Mutations in a minibinder designed against 5-carboxymethyl-2-hydroxymuconate isomerase

The target is 5-carboxymethyl-2-hydroxymuconate isomerase from Duganella, or possibly one domain of it, and the binder is a 93-residue minibinder.

Target sequence: MPHLVIEVTRELLPQPGGAKSLLPVLGDIHSEFSHLGFARLEDMKSRVVVQDAALAGGDEEAQFIVATLTTTQDRPHTMQRAMADLIRSRLHQFIESQQLASSWQCCVFFRHVGTEGYIKSQSR

Starting binder sequence: DDITFLIFRLKHKKTGKEVLIVIMADEDKKKVDVDMYDIDKGIELDLDDSFDYPDDPDEFYDKIADIFGDDYDIVGFQRSSDKGDAYISRVNN

Backbone model:
């Protein structure tokens, strides 16, 4: 079940590659979550959405990346914070490696929806 | 944010049971919390430990090593904060 949505301002993404440059980072997050028992590898889904426009306060030049992890399994608060901070750390390391001159922020939300809030169907 | 997370996957030397240890070091509150979880069920086990954030980094490592060194082998480790890197370097060196 876990779904990870990455919303990112375009300037934080390297060229060439764009949003696809995050796929190795997402793959590492999936593997780490599976290794730590947070989720099965085959249940994790991640996607990247590039923002055409963004504003932080009054700053139209703001750069930020926002991750939202949605789960159905209820977990202790400290475990949820650790899961979110692992995502934050890997995204932070990725963007920091690009040595951008501008400042930026990395934010992570953890959302729990319960099993009644999630319906999946699969081809076949 | 001044919170450091250290995450260890441990395997009990005698039983082979695996647990997850999550350490949350909060510099602003000057507290370190240590929680243990059953890795398969994702439920908290009966370990509720905390200590004051030590001024000496060696004391922090010694407290963490006491959790790992007697009954468990470390079979996995992940850090979720840049501040955690300094502590991990001490463990590995």
């Amino acid at each position: 079940m876990p779904h990870l949505v990455i919303e990112v301002t375009r300037e934080l993404l390297p060229q060439p590659g764009g949003a696809k440059s995050l796929l190795p980072v997402l793959g590492d997050i999936h593997s780490e979550f599976s290794h730590l028992g947070f989720a099965r590898l085959e249940d994790m889904k991640s996607r990247v959405v590039v923002q055409d426009a963004a504003l932080a306060g009054g700053d139209e030049e703001a750069q930020f990346i926002v991750a939202t992890l949605t789960t159905t399994q209820d977990r202790p608060h400290t475990m949820q914070r650790a899961m979110a901070d692992l995502i934050r750390s890997r995204l932070h390391q990725f963007i920091e490696s690009q040595q951008l001159a501008s400042s930026w922020q990395c934010c992570v939300f953890f959302r729990h929806v319960g099993t009644e809030g999630y319906i999946k169907s699969q081809s076949r | 944010d001044d919170i450091t997370f250290l995450i260890f996957r441990l395997k009990h030397k005698k039983t082979g049971k695996e647990v997850l240890i999550v350490i949350m070091a909060d510099e602003d509150k000057k507290k370190v919390d240590v929680d243990m979880y059953d890795i398969d069920k994702g439920i908290e086990l009966d370990l509720d430990d905390s200590f004051d954030y030590p001024d000496d980094p060696d004391e922090f490592y010694d407290k963490i090593a006491d959790i790992f060194g007697d009954d468990y082998d470390i079979v996995g480790f992940q850090r979720s904060s840049d501040k955690g890197d300094a502590y991990i370097s001490r463990v590995n060196n």

The site spans two stretches of the target. One runs from helical residues E32, S34, H35 and L36 into a loop at G37 and F38. The other runs from a loop at Q73 to P76 into a helix that mixes nonpolar M79, A82 and L86 with polar and charged residues such as T78, R81, D85 and R90. All structures and binding outcomes here are computed, not measured. Each design is made from, and compared with, the best so far, called the incumbent.

Design 1 changes Y to F at position 37, E to Q at position 44 and G to V at position 76, for a large predicted gain. The starting binder cannot be placed reliably on the target, whereas this one can. Binder F37, on strand 3, rests against target Q73, P76 and M79; Q44, on strand 4, meets target P76; and V76, on strand 5, meets target H35. Removing a hydroxyl and a charge may suit the nonpolar proline and methionine, and valine generally favors strands, but the contributions cannot be separated. This design becomes the incumbent.

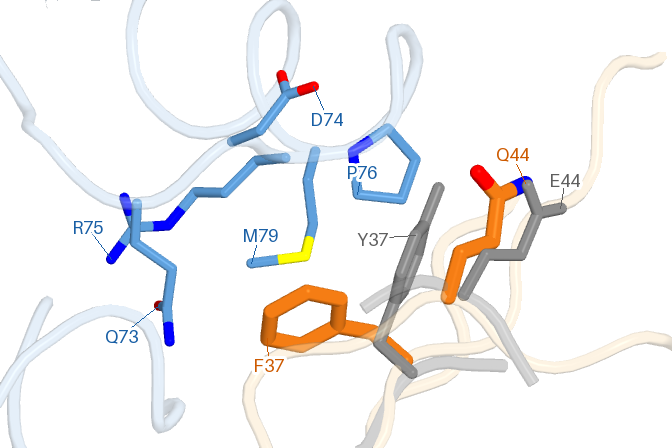
Y to F at position 37 and E to Q at position 44, with the old binder laid onto the new pose, old side chains in gray, new ones in orange, and target Q73, D74, R75, P76 and M79 in blue. Dashes in these pictures mark polar contacts in a single prediction; the text counts only contacts that most of the models share.

Design 2, with Q to H at position 78 and S to V at position 80, is expected to hurt. On strand 5, histidine keeps glutamine's contact with target L36, while valine only grazes target D85, as serine does, and S89. Elsewhere, hydrogen bonds to target R88 and Q93 disappear, which may account for the loss.

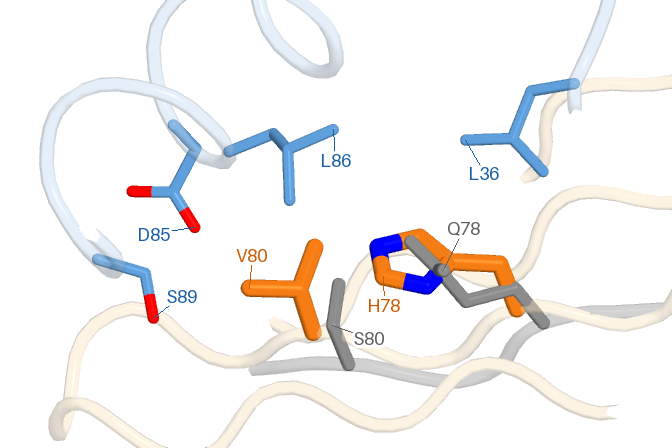
Q to H at position 78 and S to V at position 80, with target L36, D85, L86 and S89.

Design 3 combines Q to F at position 78 with D to E at position 85, and the predicted loss is large. The phenyl ring lies against target L86 instead of L36, and binder position 85, on strand 6, gives up its hydrogen bond to target Q93. The binder shifts, drawing its L20 and V22 away from target M79. Either mutation could be responsible.

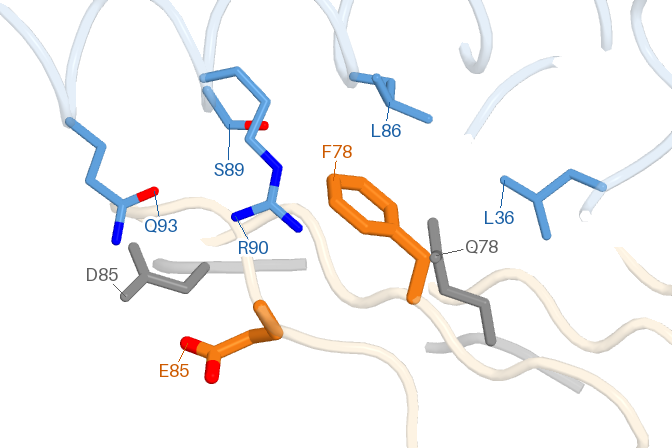
Q to F at position 78 and D to E at position 85, with target L36, L86, S89, R90 and Q93.

In design 4, F to Y at position 5 leaves predicted binding about the same. Both rings reach from strand 1 to target R81, A82 and D85, so this partly charged surface appears to accept a hydroxyl without rewarding it. The incumbent keeps F5.

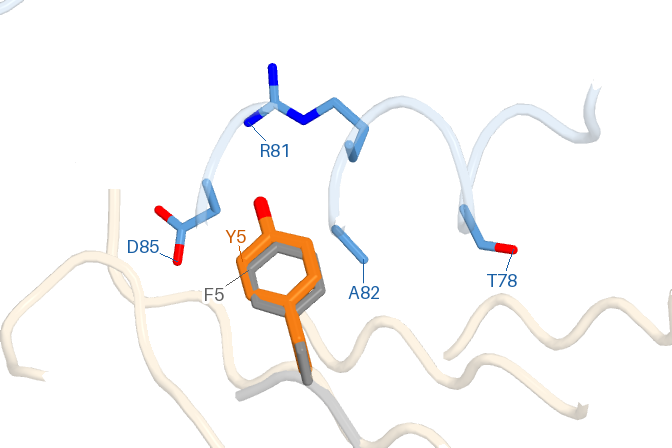
F to Y at position 5, beside target T78, R81, A82 and D85.

Design 5 carries R to Q at position 9 and I to L at position 88, which together are expected to hurt greatly. No reliable placement remains. In the incumbent, binder R9 on strand 1 hydrogen-bonds to the backbone of target S34 and H35, and binder I88 on strand 6 touches target H35. Shorter, neutral glutamine plausibly cannot replace arginine at this helix end, although the leucine may also contribute.

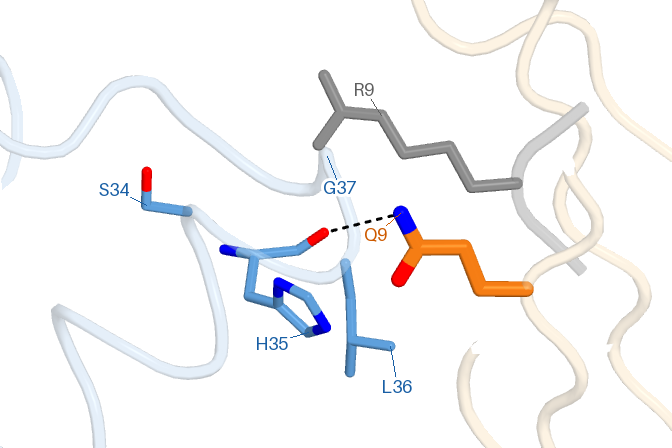
R to Q at position 9, with target S34, H35, L36 and G37.

Design 6 pairs Q to I at position 78 with G to Y at position 84 and gives a large predicted loss. Isoleucine reaches target E32 and L86 as well as L36, while tyrosine loses glycine's faint contact with target S89. The pose moves, separating binder I7 from target F38 and breaking the bond from binder R9 to target S34. Extra local packing seems not to repay that disruption.

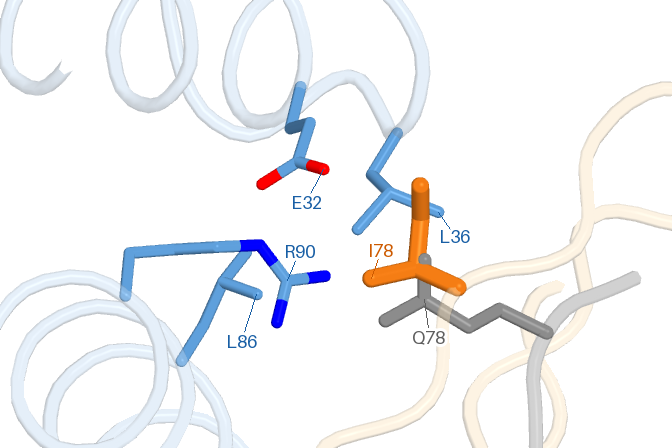
Q to I at position 78, with target E32, L36, L86 and R90.

In design 7, D to Y at position 35 and Q to F at position 44 bring a large predicted loss. Binder D35, on strand 3, hydrogen-bonds to both the backbone and the side chain of target T78. Tyrosine still touches that threonine but makes neither bond, and phenylalanine only brushes target P76, where glutamine sits closely. The lost bonds are a likely reason that the binder shifts.

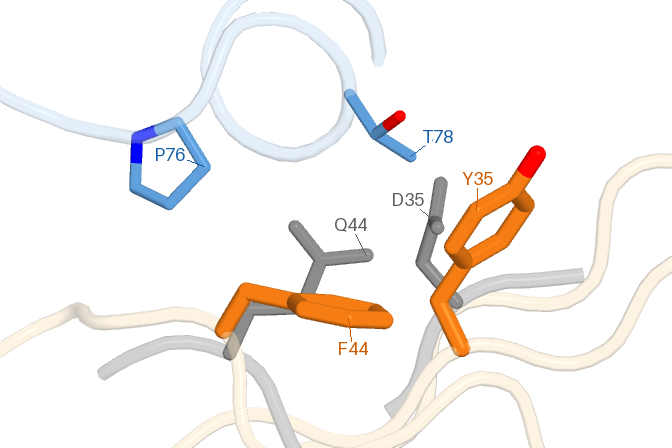
D to Y at position 35 and Q to F at position 44 near target P76 and T78, with the old binder laid onto the new pose.

Design 8 introduces V to Y at position 22, D to Y at position 85 and V to Y at position 91. These are expected to hurt severely, and the binder no longer has a dependable pose. In the incumbent, V22 on strand 2 fits against target T78 and M79, where tyrosine may be too bulky. The design also removes the aspartate that bonds to target Q93, while binder V91 has no persistent contact to lose.

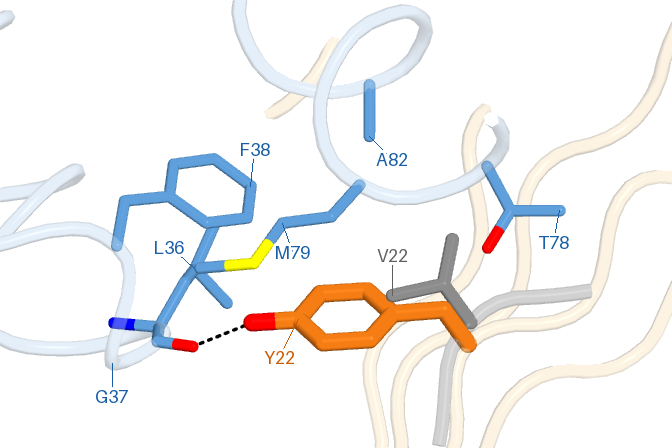
V to Y at position 22, with target F38, T78, M79 and A82.

Design 9 makes I to G at position 39 and D to T at position 85, at a large predicted loss. Binder position 39, in a loop, skims target G37 either way, and threonine drops the bond to target Q93. Binder R9 also trades its backbone bonds with target S34 and H35 for bonding to L36. A looser loop might be involved, but the local contacts do not explain this rearrangement.

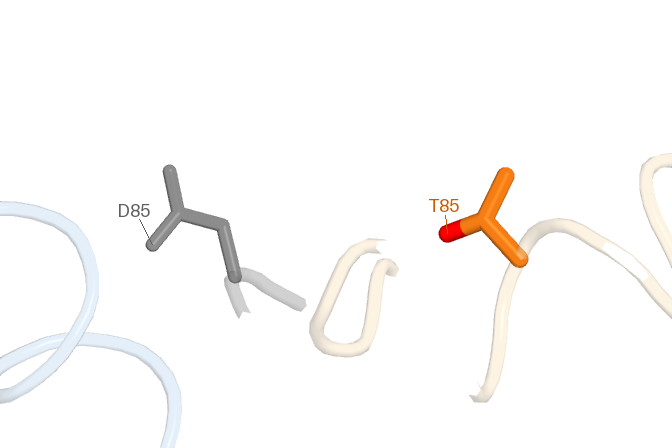
D to T at position 85, with the old binder laid onto the new pose and no target residue near enough to draw.

Design 10 tests Q to H at position 78 alone, and it is expected to hurt substantially. Histidine only grazes target E32, L36 and R90, and the binder slides, losing its bond to target S34 and some packing against M79. The ring may fit less readily than flexible glutamine. Why design 2, which also carries it, suffers less is unclear.

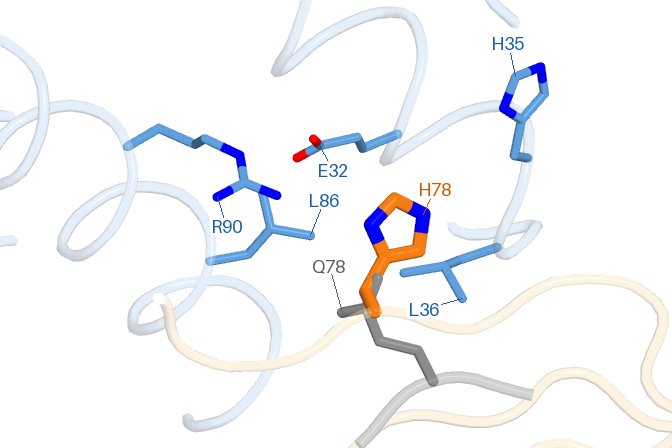
Q to H at position 78, with target E32, H35, L36, L86 and R90.

Design 11 has D to N at position 35 and A to N at position 86; the result is a large predicted loss. Binder N35 stays beside target T78 without aspartate's hydrogen bonds, binder position 86 loses its light contact with target R90, and the pose shifts. Since asparagine matches aspartate in size, the carboxylate probably matters near the start of this target helix, though the second mutation clouds the inference.

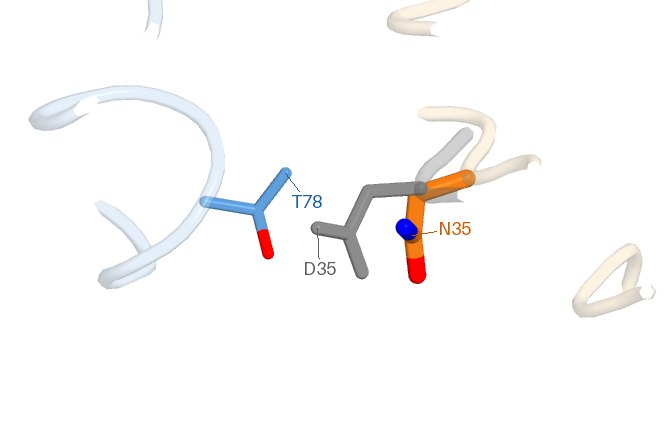
D to N at position 35 beside target T78, with the old binder laid onto the new pose.

Design 12, with L to I at position 20 and S to L at position 80, is expected to help. On strand 2, isoleucine retains the contact with target F38 and exchanges M79 for G37. Binder L80 settles against target L86, whereas serine merely skims target D85. This nonpolar pairing may outweigh a lost hydrogen bond to target R88, but neither mutation is tested alone. Both pass into the new incumbent.

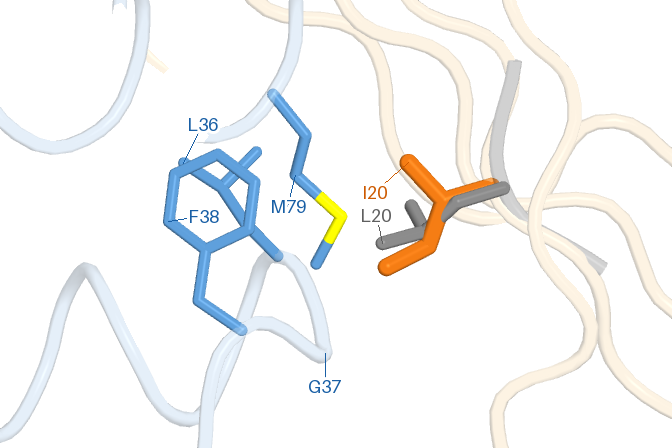
L to I at position 20, with target L36, G37, F38 and M79.

In design 13, Q to M at position 78 yields a predicted gain. Methionine keeps the contact with target L36 and adds L86, and binder R9 now also leans on target L36. Unbranched and flexible like glutamine, but nonpolar, methionine probably adapts to the two leucines better than a ring or branched chain does. This design takes over as incumbent.

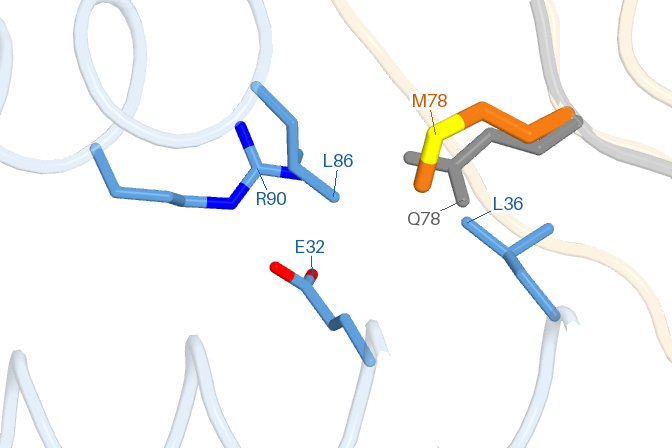
Q to M at position 78, with target E32, L36, L86 and R90.

Design 14 combines I to L at position 20, Q to L at position 44 and M to Y at position 78, for a large predicted loss. Binder L20 loses target G37, but L44 still meets target P76, and Y78 still meets target L36 and L86. These contacts explain little. The damage may be indirect, since binder D35 loses its bond to the backbone of target T78, and binder I7 and F37 part from target A82 and R75, respectively.

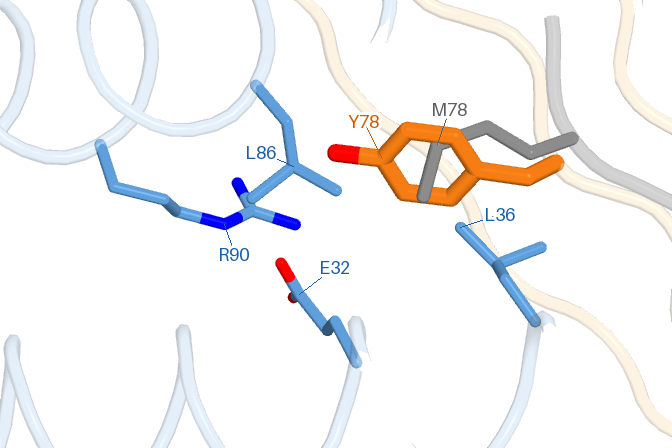
M to Y at position 78, with target E32, L36, L86 and R90.

Design 15 makes F to Y at position 5 and K to E at position 29, with essentially no predicted change. Tyrosine again preserves the contacts with target R81, A82 and D85, and binder position 29, in a loop, has no lasting target contact with either charge. Neither mutation is kept.

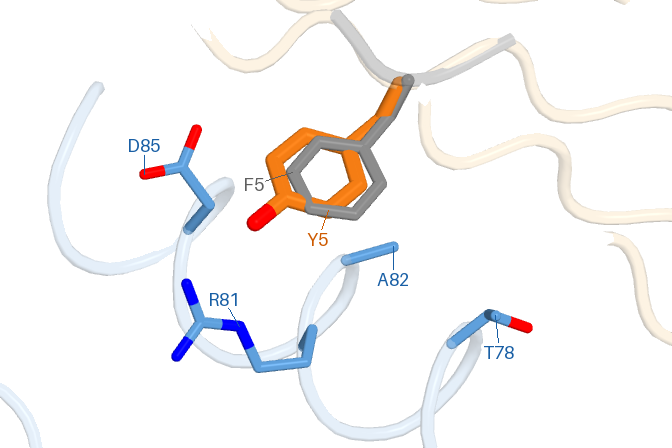
F to Y at position 5, with target T78, R81, A82 and D85.

In design 16, A to S at position 86 is predicted to be neutral. On strand 6, alanine brushes target R90, and serine adds only a glancing contact with target S89. Binder D82 also comes near the like-charged target D85, with no evident net cost. The incumbent stands.

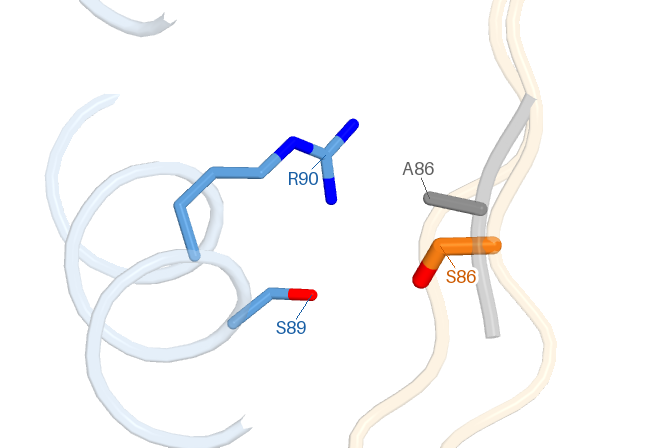
A to S at position 86, near target S89 and R90.

The best design overall is design 13, a large predicted gain over the start, with a confidently modelled interface. It carries F37, Q44 and V76 from design 1, I20 and L80 from design 12, and its own M78.

Final binder sequence: DDITFLIFRLKHKKTGKEVIIVIMADEDKKKVDVDMFDIDKGIQLDLDDSFDYPDDPDEFYDKIADIFGDDYDIVVFMRLSDKGDAYISRVNN

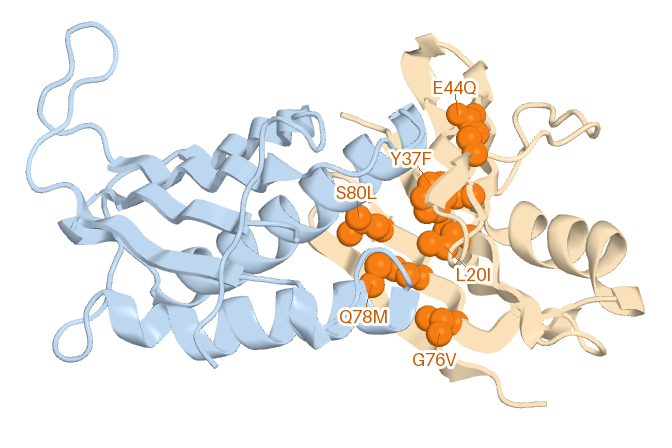
The whole final complex, with the target in pale blue, the binder in pale orange and side chains that differ from the start as orange spheres.

The predictions favor a binder whose strands present a largely nonpolar face to both stretches of the site. Flexible M78 spans target L36 and L86, with aliphatic L80 beside it. Binder I7, I20 and compact V22 cover the area around target F38 and M79, while aromatic F37 and neutral Q44 meet target P76, and V76 meets target H35. Either F or Y serves at binder position 5. Polar anchors appear to hold this face in register: binder R9 bonds to the backbone of target S34 and H35, and binder D35 to target T78. Binder R90 also bonds to target H35, though it is never varied.

The predictions disfavor histidine at binder position 78. With less certainty, because these mutations come in combinations, they also disfavor other rings or isoleucine there, a bulky residue at position 22, and replacement of binder R9, D35 or D85. Added contacts are not expected to help when they shift the binder away from its hold on target S34 and M79.